A cysteine closes the target's chain, at the tip of a strand, and that is our landmark. The target is a putative carbohydrate-binding module from a glycosyl hydrolase family 98 protein, and its partner is a 93-residue minibinder. Every structure and binding outcome here is a prediction, with no measured affinity behind it.

Target sequence: MHAHSRVEYFTAGRCEQVTALVGLDDETGARGTVAFEIRADGERAAATGLLTNSQDAQELTADVSGARTVTLVVTDGGDGNDYDHADWADLKVTC

Starting binder: NPLPDGDFKVTLEITRKSRNRYLVRLEIKLRGKPEREFALNVTREEADKVLDEIRQFLDAVLSEGAGEAEEFREMVITMFEAMKEVVMAAADQ

Computed backbone of the complex, before any changes:
């Protein structure tokens, strides 16, 4: 993952929920921040605030009912290049 | 149509268990057909084989030529590829 990243899924209006466990990789120092967001048809459906690597991974749950496209977004908190350590774990899509 | 709303449920999950091991779970329920579940603990290379098995399964159970069936197949395949890239990319950084 780099400066900011964005991955789009075509869900065709057939999916209901996306869940993920998100966080920063603990293998780097504690200086980086990132934010995670799930969008449904371009609109925010779930988001974290800025996370540091000192925080436990957080569960992110989005209602994406009716959406044709779902987007996963990672944004740098502006404090360096710590995007490279953002992690989407346990990604689950229910359709 | 072979896939009207309410006649199916799909859950697709890819979980990174360790640096080189992934749990891939795909559950497909179709009305009037046996439930199919894939639950495999695989390496990155083996995940590509799982995608091929998913393609073969979808081709076998979905009617050809129906627009909704083709759209559903594309959704499942595209989502699996995108989830694989998101979940597995951290090991390649």
């Amino acid at each position: 993952m780099h400066a900011h990243s964005r991955v789009e899924y075509f869900t065709a209006g057939r999916c209901e929920q996306v869940t993920a466990l998100v966080g920063l990789d603990d293998e780097t120092g504690a200086r980086g921040t990132v934010a995670f967001e799930i969008r449904a048809d371009g609109e925010r459906a779930a988001a974290t605030g800025l996370l540091t690597n000192s925080q436990d991974a957080q569960e992110l749950t989005a209602d994406v009912s009716g959406a044709r496209t779902v987007t996963l977004v990672v944004t740098d908190g502006g404090d360096g290049n710590d995007y490279d350590h953002a992690d989407w774990a346990d990604l689950k899509v229910t359709c | 149509n072979p896939l009207p709303d309410g006649d199916f449920k799909v859950t697709l999950e890819i979980t990174r268990k360790s640096r080189n091991r992934y749990l891939v779970r795909l559950e497909i329920k179709l009305r009037g057909k046996p439930e199919r579940e894939f639950a495999l603990n695989v390496t990155r290379e083996e995940a590509d084989k799982v995608l091929d098995e998913i393609r073969q399964f979808l081709d076998a159970v979905l009617s050809e030529g129906a627009g909704e069936a083709e759209e559903f197949r594309e959704m499942v395949i595209t989502m699996f590829e995108a989830m694989k890239e998101v979940v597995m990319a951290a090991a390649d950084q």

The binder's first strand pairs with the target's last, through backbone hydrogen bonds to target Leu91, Val93 and Cys95, while its second helix rests on the neighboring surface. We compare each mutant with the incumbent, the best design so far, beginning with this one.

## Met83 to Tyr

Our calculations indicate that Met83 to Tyr disfavors complex formation. Met83, on the second helix, nestles against target Tyr9, Leu91 and Val93, whereas the mutant has no reliable pose. A rigid ring with a polar tip probably fits this nonpolar patch less well than flexible methionine.

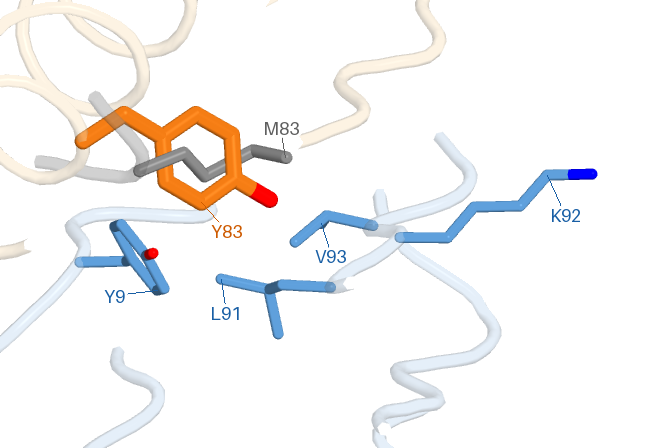
Met83 to Tyr beside target Tyr9, Leu91, Lys92 and Val93, with the old side chain gray, the new one orange and target residues blue. Each close-up shows one of several predicted models, with close polar atoms joined by dashes; the text follows the consensus of the predictions, so the two can differ.

## Glu71 to Ile

In simulations of the complex, the Glu71 to Ile mutant is predicted to bind less favorably than the incumbent. Glu71, earlier in that helix, leans on target Ala12. Isoleucine might seem a natural partner for alanine, yet the placement becomes uncertain, so the acidic group may matter.

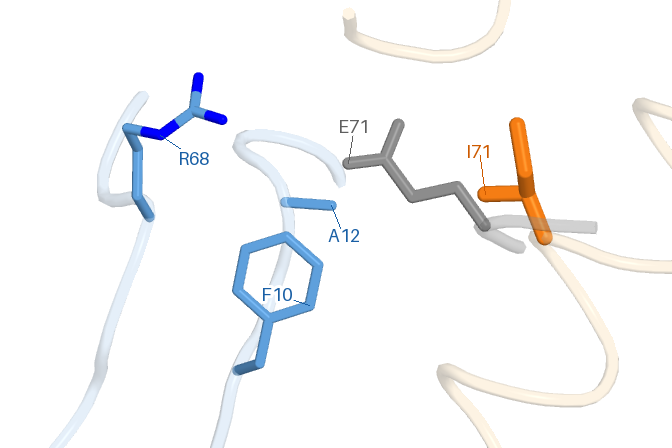
Glu71 to Ile near target Phe10, Ala12 and Arg68.

## Glu71 to Lys

The predicted consequence of Glu71 to Lys is weakened binding. Again, a pose with this residue against target Ala12 gives way to no dependable one. Both replacements remove a negative charge, which may suit the nearby target Arg68, though no salt bridge is evident.

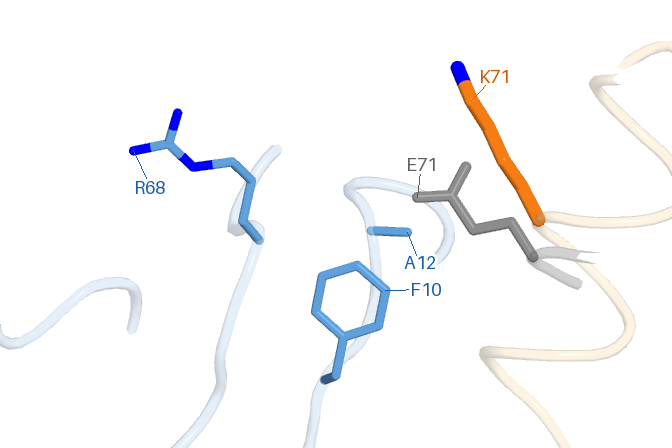
Glu71 to Lys near target Phe10, Ala12 and Arg68.

## Leu3 to Ala

With Leu3 to Ala in place, the binder is predicted to underperform the incumbent. This loop residue only grazes target Arg14, yet shortening it leaves the docking unresolved. So slight a contact doesn't explain the result.

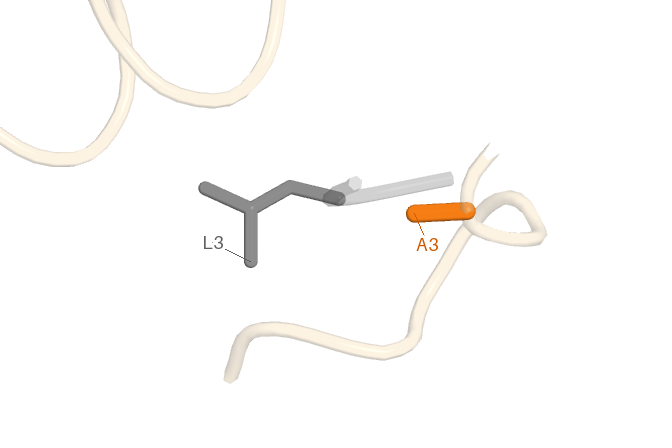
Leu3 to Ala, overlaid on the earlier design's pose, with no target residue close enough to draw.

## Ala82 to Pro

By our calculations, Ala82 to Pro works against complex formation. Ala82 sits against target Tyr9, and the mutant finds no convincing arrangement. Proline lacks the amide hydrogen a helix needs, so it likely distorts this binding surface.

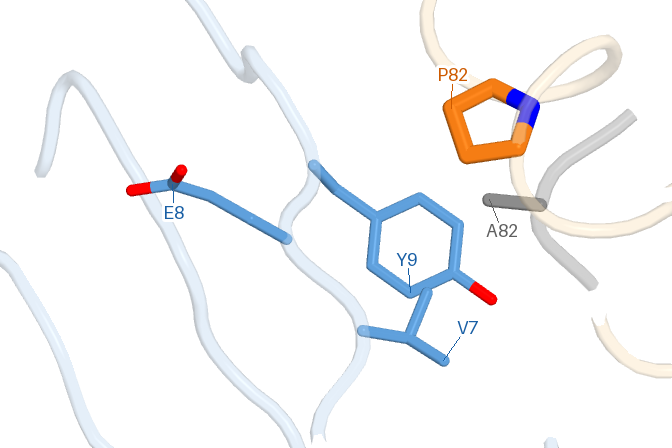
Ala82 to Pro beside target Val7, Glu8 and Tyr9.

## Leu12 to Glu

In the modelled complex, the Leu12 to Glu mutant binds about as favorably as the incumbent. Either residue makes the strand's backbone hydrogen bond to target Val93. Binder Ile14 gains packing on target Leu91, and binder Thr78 on target Phe10, while binder Thr15 loses target Asp90 and binder Met83 leaves target Tyr9. These changes may cancel, and we keep leucine.

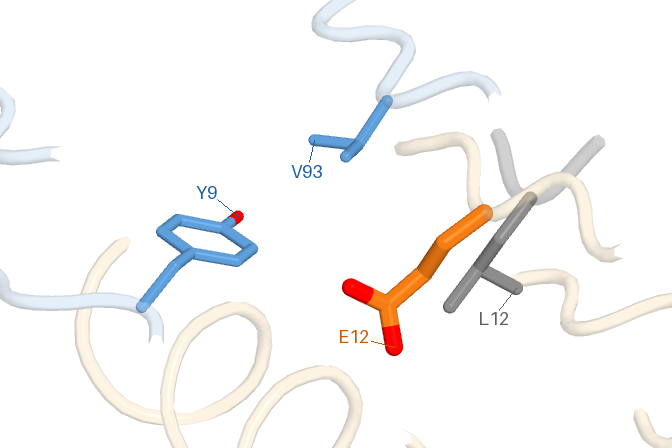
Leu12 to Glu beside target Tyr9 and Val93.

## Gln93 to Arg

The expected consequence of Gln93 to Arg is preserved binding. The binder's final residue hardly reaches target Asp84, whereas arginine rests against it and hydrogen-bonds to its backbone. Contacts from a mobile tail may be worth little, and glutamine stays.

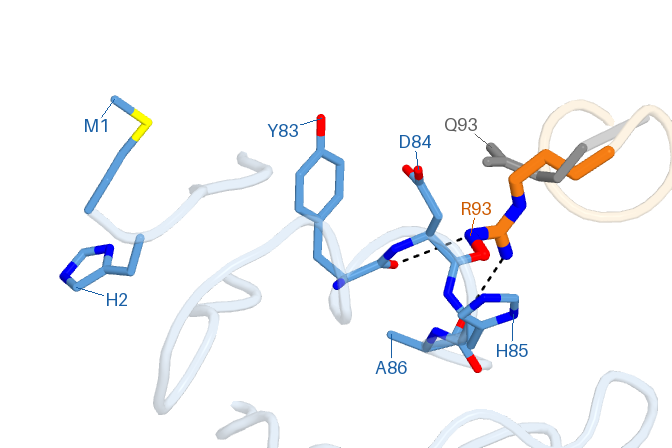
Gln93 to Arg near target Tyr83, Asp84, His85 and Ala86.

## Glu13 to Val

With Glu13 to Val, the modelled binder falls behind the incumbent. Glu13, on the pairing strand, lies against target Lys92. Valine generally suits strands, but here no trustworthy pose emerges. Perhaps the lysine prefers a longer, oppositely charged neighbor.

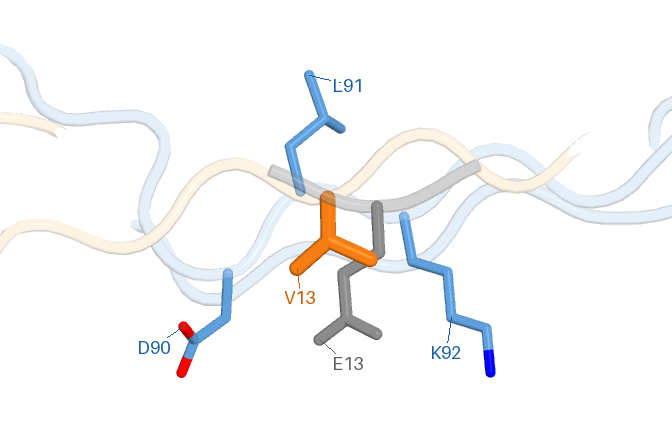
Glu13 to Val beside target Asp90, Leu91 and Lys92.

## Glu68 to Ala

Our calculations suggest that Glu68 to Ala hinders complex formation. Glu68, on the second helix, just brushes target Arg14, and with alanine the binder's position is in doubt. Lost attraction to the arginine is plausible, though the contact is thin evidence.

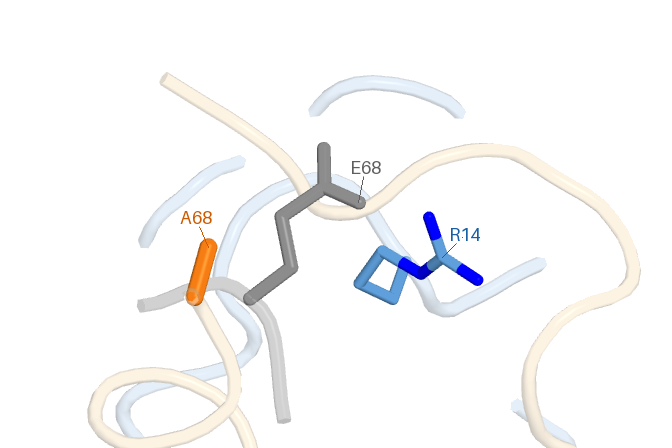
Glu68 to Ala near target Arg14.

## Lys9 to Met

In simulations, the Lys9 to Met mutant is predicted to bind less well than the incumbent. Lys9, on the first strand, only skims target Thr94 and Cys95, and the mutant lacks a credible pose. Methionine keeps much of the length, so the missing charge may be responsible.

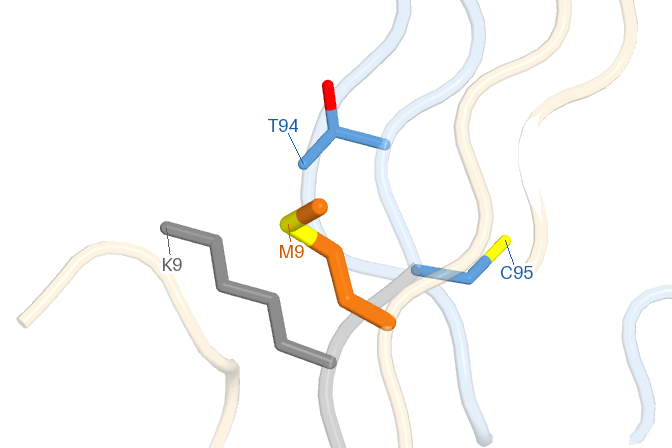
Lys9 to Met near target Thr94 and Cys95.

## Thr15 to Leu

The computed consequence of Thr15 to Leu is weaker binding. Thr15, further along the strand, touches target Asp90 and hydrogen-bonds to it. Leucine offers that acid no hydroxyl and favors strands less, which may be why no clear pose survives.

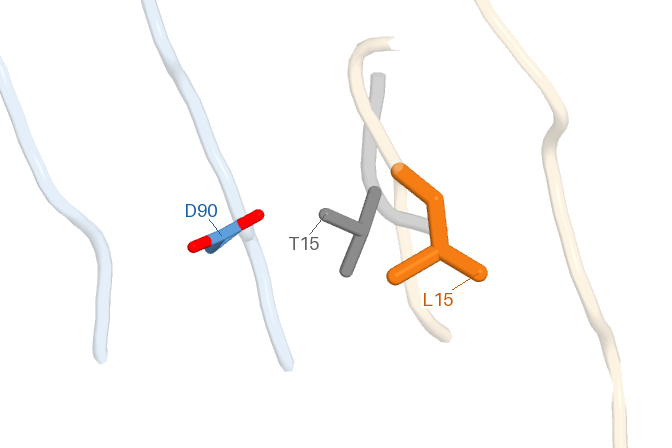
Thr15 to Leu beside target Asp90.

## Leu3 to His

With Leu3 to His in place, the binder is predicted to trail the incumbent. Leucine's glancing contact with target Arg14 again gives way to uncertain docking. Since alanine fares likewise, leucine may support the binder's own fold, but the contacts cannot tell us.

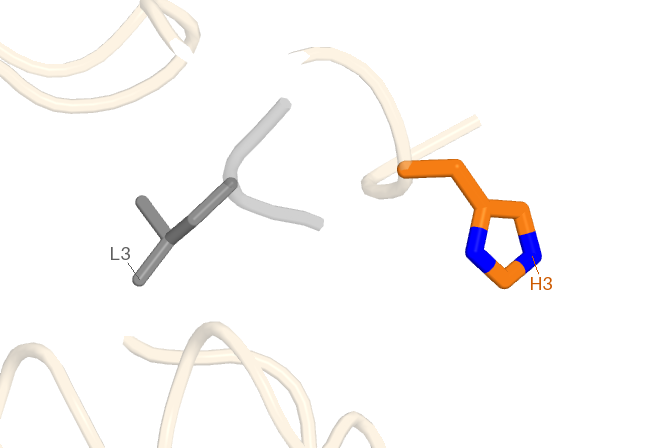
Leu3 to His, overlaid on the earlier design's pose, with no target residue close enough to draw.

## Val10 to Ala

Our calculations indicate that Val10 to Ala strongly favors complex formation. Both residues make the backbone hydrogen bond to target Cys95, so the changes lie elsewhere. Binder Arg16 adds a backbone bond to target Ala89, extending the pairing, and binder Glu13 now meets target Asp90. Binder Phe8 releases target Arg14, and binder Met75 releases target Thr11.

The smaller side chain may let the strand settle more fully along its partner. This mutant becomes the incumbent.

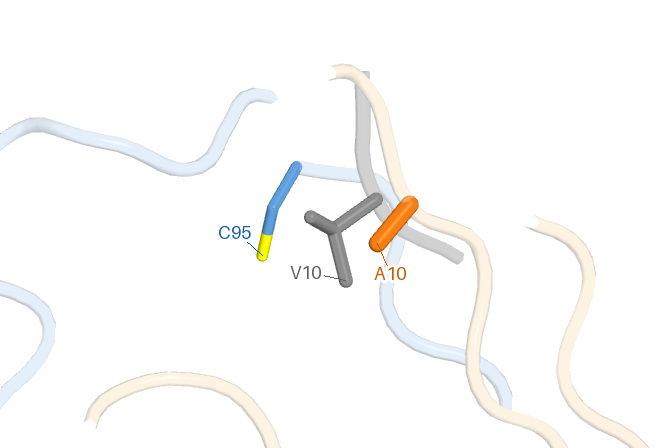
Val10 to Ala beside target Cys95.

## Ala90 to Ser

In the modelled complex, the Ala90 to Ser mutant binds about as well as the incumbent. Neither residue, late in the second helix, keeps a lasting hold on the target. A hydrogen bond appears elsewhere, between binder Thr11 and target Thr94, without evident benefit. We retain alanine.

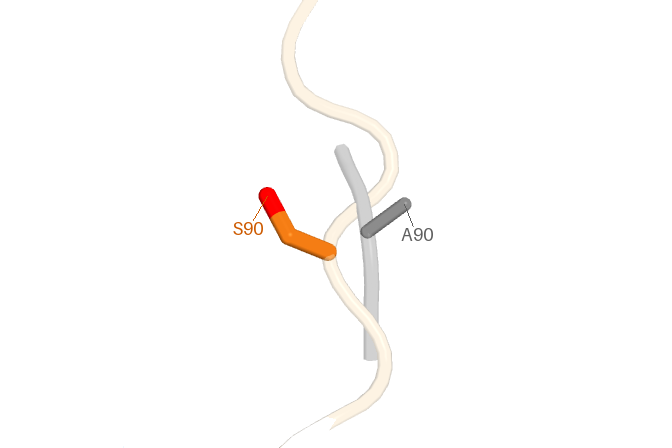
Ala90 to Ser, with no target residue close enough to draw.

## Phe72 to Asn

The predicted consequence of Phe72 to Asn is strengthened binding. Phenylalanine, on the second helix, scarcely meets target Arg14, whereas asparagine hydrogen-bonds to it. Binder Lys9 also settles against target Thr94, and binder Thr11 hydrogen-bonds to that threonine. A small polar amide seems to suit the arginine better than a bulky ring. Asn72 joins Ala10 in the incumbent.

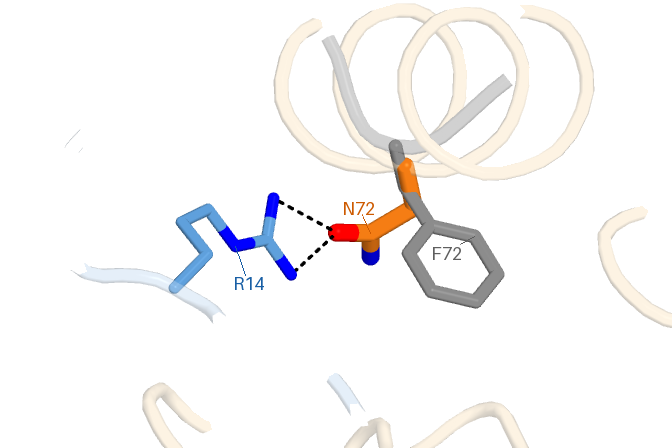
Phe72 to Asn beside target Arg14.

## Ala10 to Gly

With Ala10 to Gly in place, the binder is predicted to underperform the incumbent. The backbone bond to target Cys95 persists, but binder Lys9 loses its salt bridge to target Glu16, and both it and binder Thr11 let go of target Thr94. Glycine probably loosens the strand, while valine may crowd it. Alanine stays.

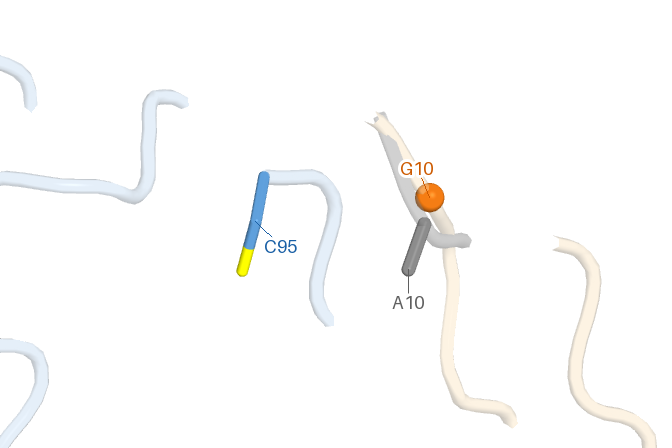
Ala10 to Gly beside target Cys95.

## What the target asks of a binder

The best design carries Val10 to Ala and Phe72 to Asn. It has a confidently modelled interface and is predicted to bind far better than the start.

Final binder: NPLPDGDFKATLEITRKSRNRYLVRLEIKLRGKPEREFALNVTREEADKVLDEIRQFLDAVLSEGAGEAEENREMVITMFEAMKEVVMAAADQ

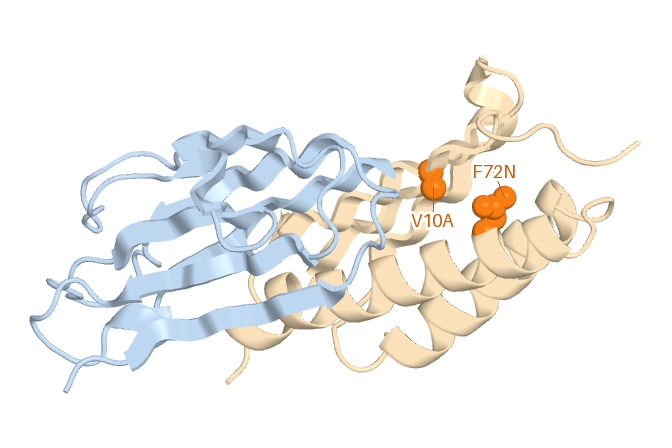
The final complex, with the target pale blue, the binder pale orange and side chains that differ from the start as orange spheres.

The predictions favor, first, an extended strand pairing, in which binder positions 10, 12, 14 and 16 bond through their backbones to target Cys95, Val93, Leu91 and Ala89. Position 10 does best with alanine among the residues tried, while position 12 tolerates either leucine or glutamate.

They also favor polar side chains along that strand. Binder Thr11 and Thr15 hydrogen-bond to target Thr94 and Asp90, and binder Glu13 lies on target Lys92, despite the like charge of nearby Asp90. Binder Lys9, Arg16 and Arg19 form salt bridges with target Glu16, Asp87 and Glu27, respectively.

On the helix, the models favor nonpolar packing from Met75, Met79, Ala82, Met83, Val86 and Val87, covering target Val7, Tyr9, Leu72, Trp88, Leu91, Val93 and Cys95. Binder position 72 benefits from a hydrogen-bonding partner for target Arg14.

Finally, the predictions argue against tyrosine at binder position 83, proline at 82, glycine at 10, and nonpolar replacements at 9, 13 and 15. They also favor keeping binder Leu3, Glu68 and Glu71, however modest their contacts look.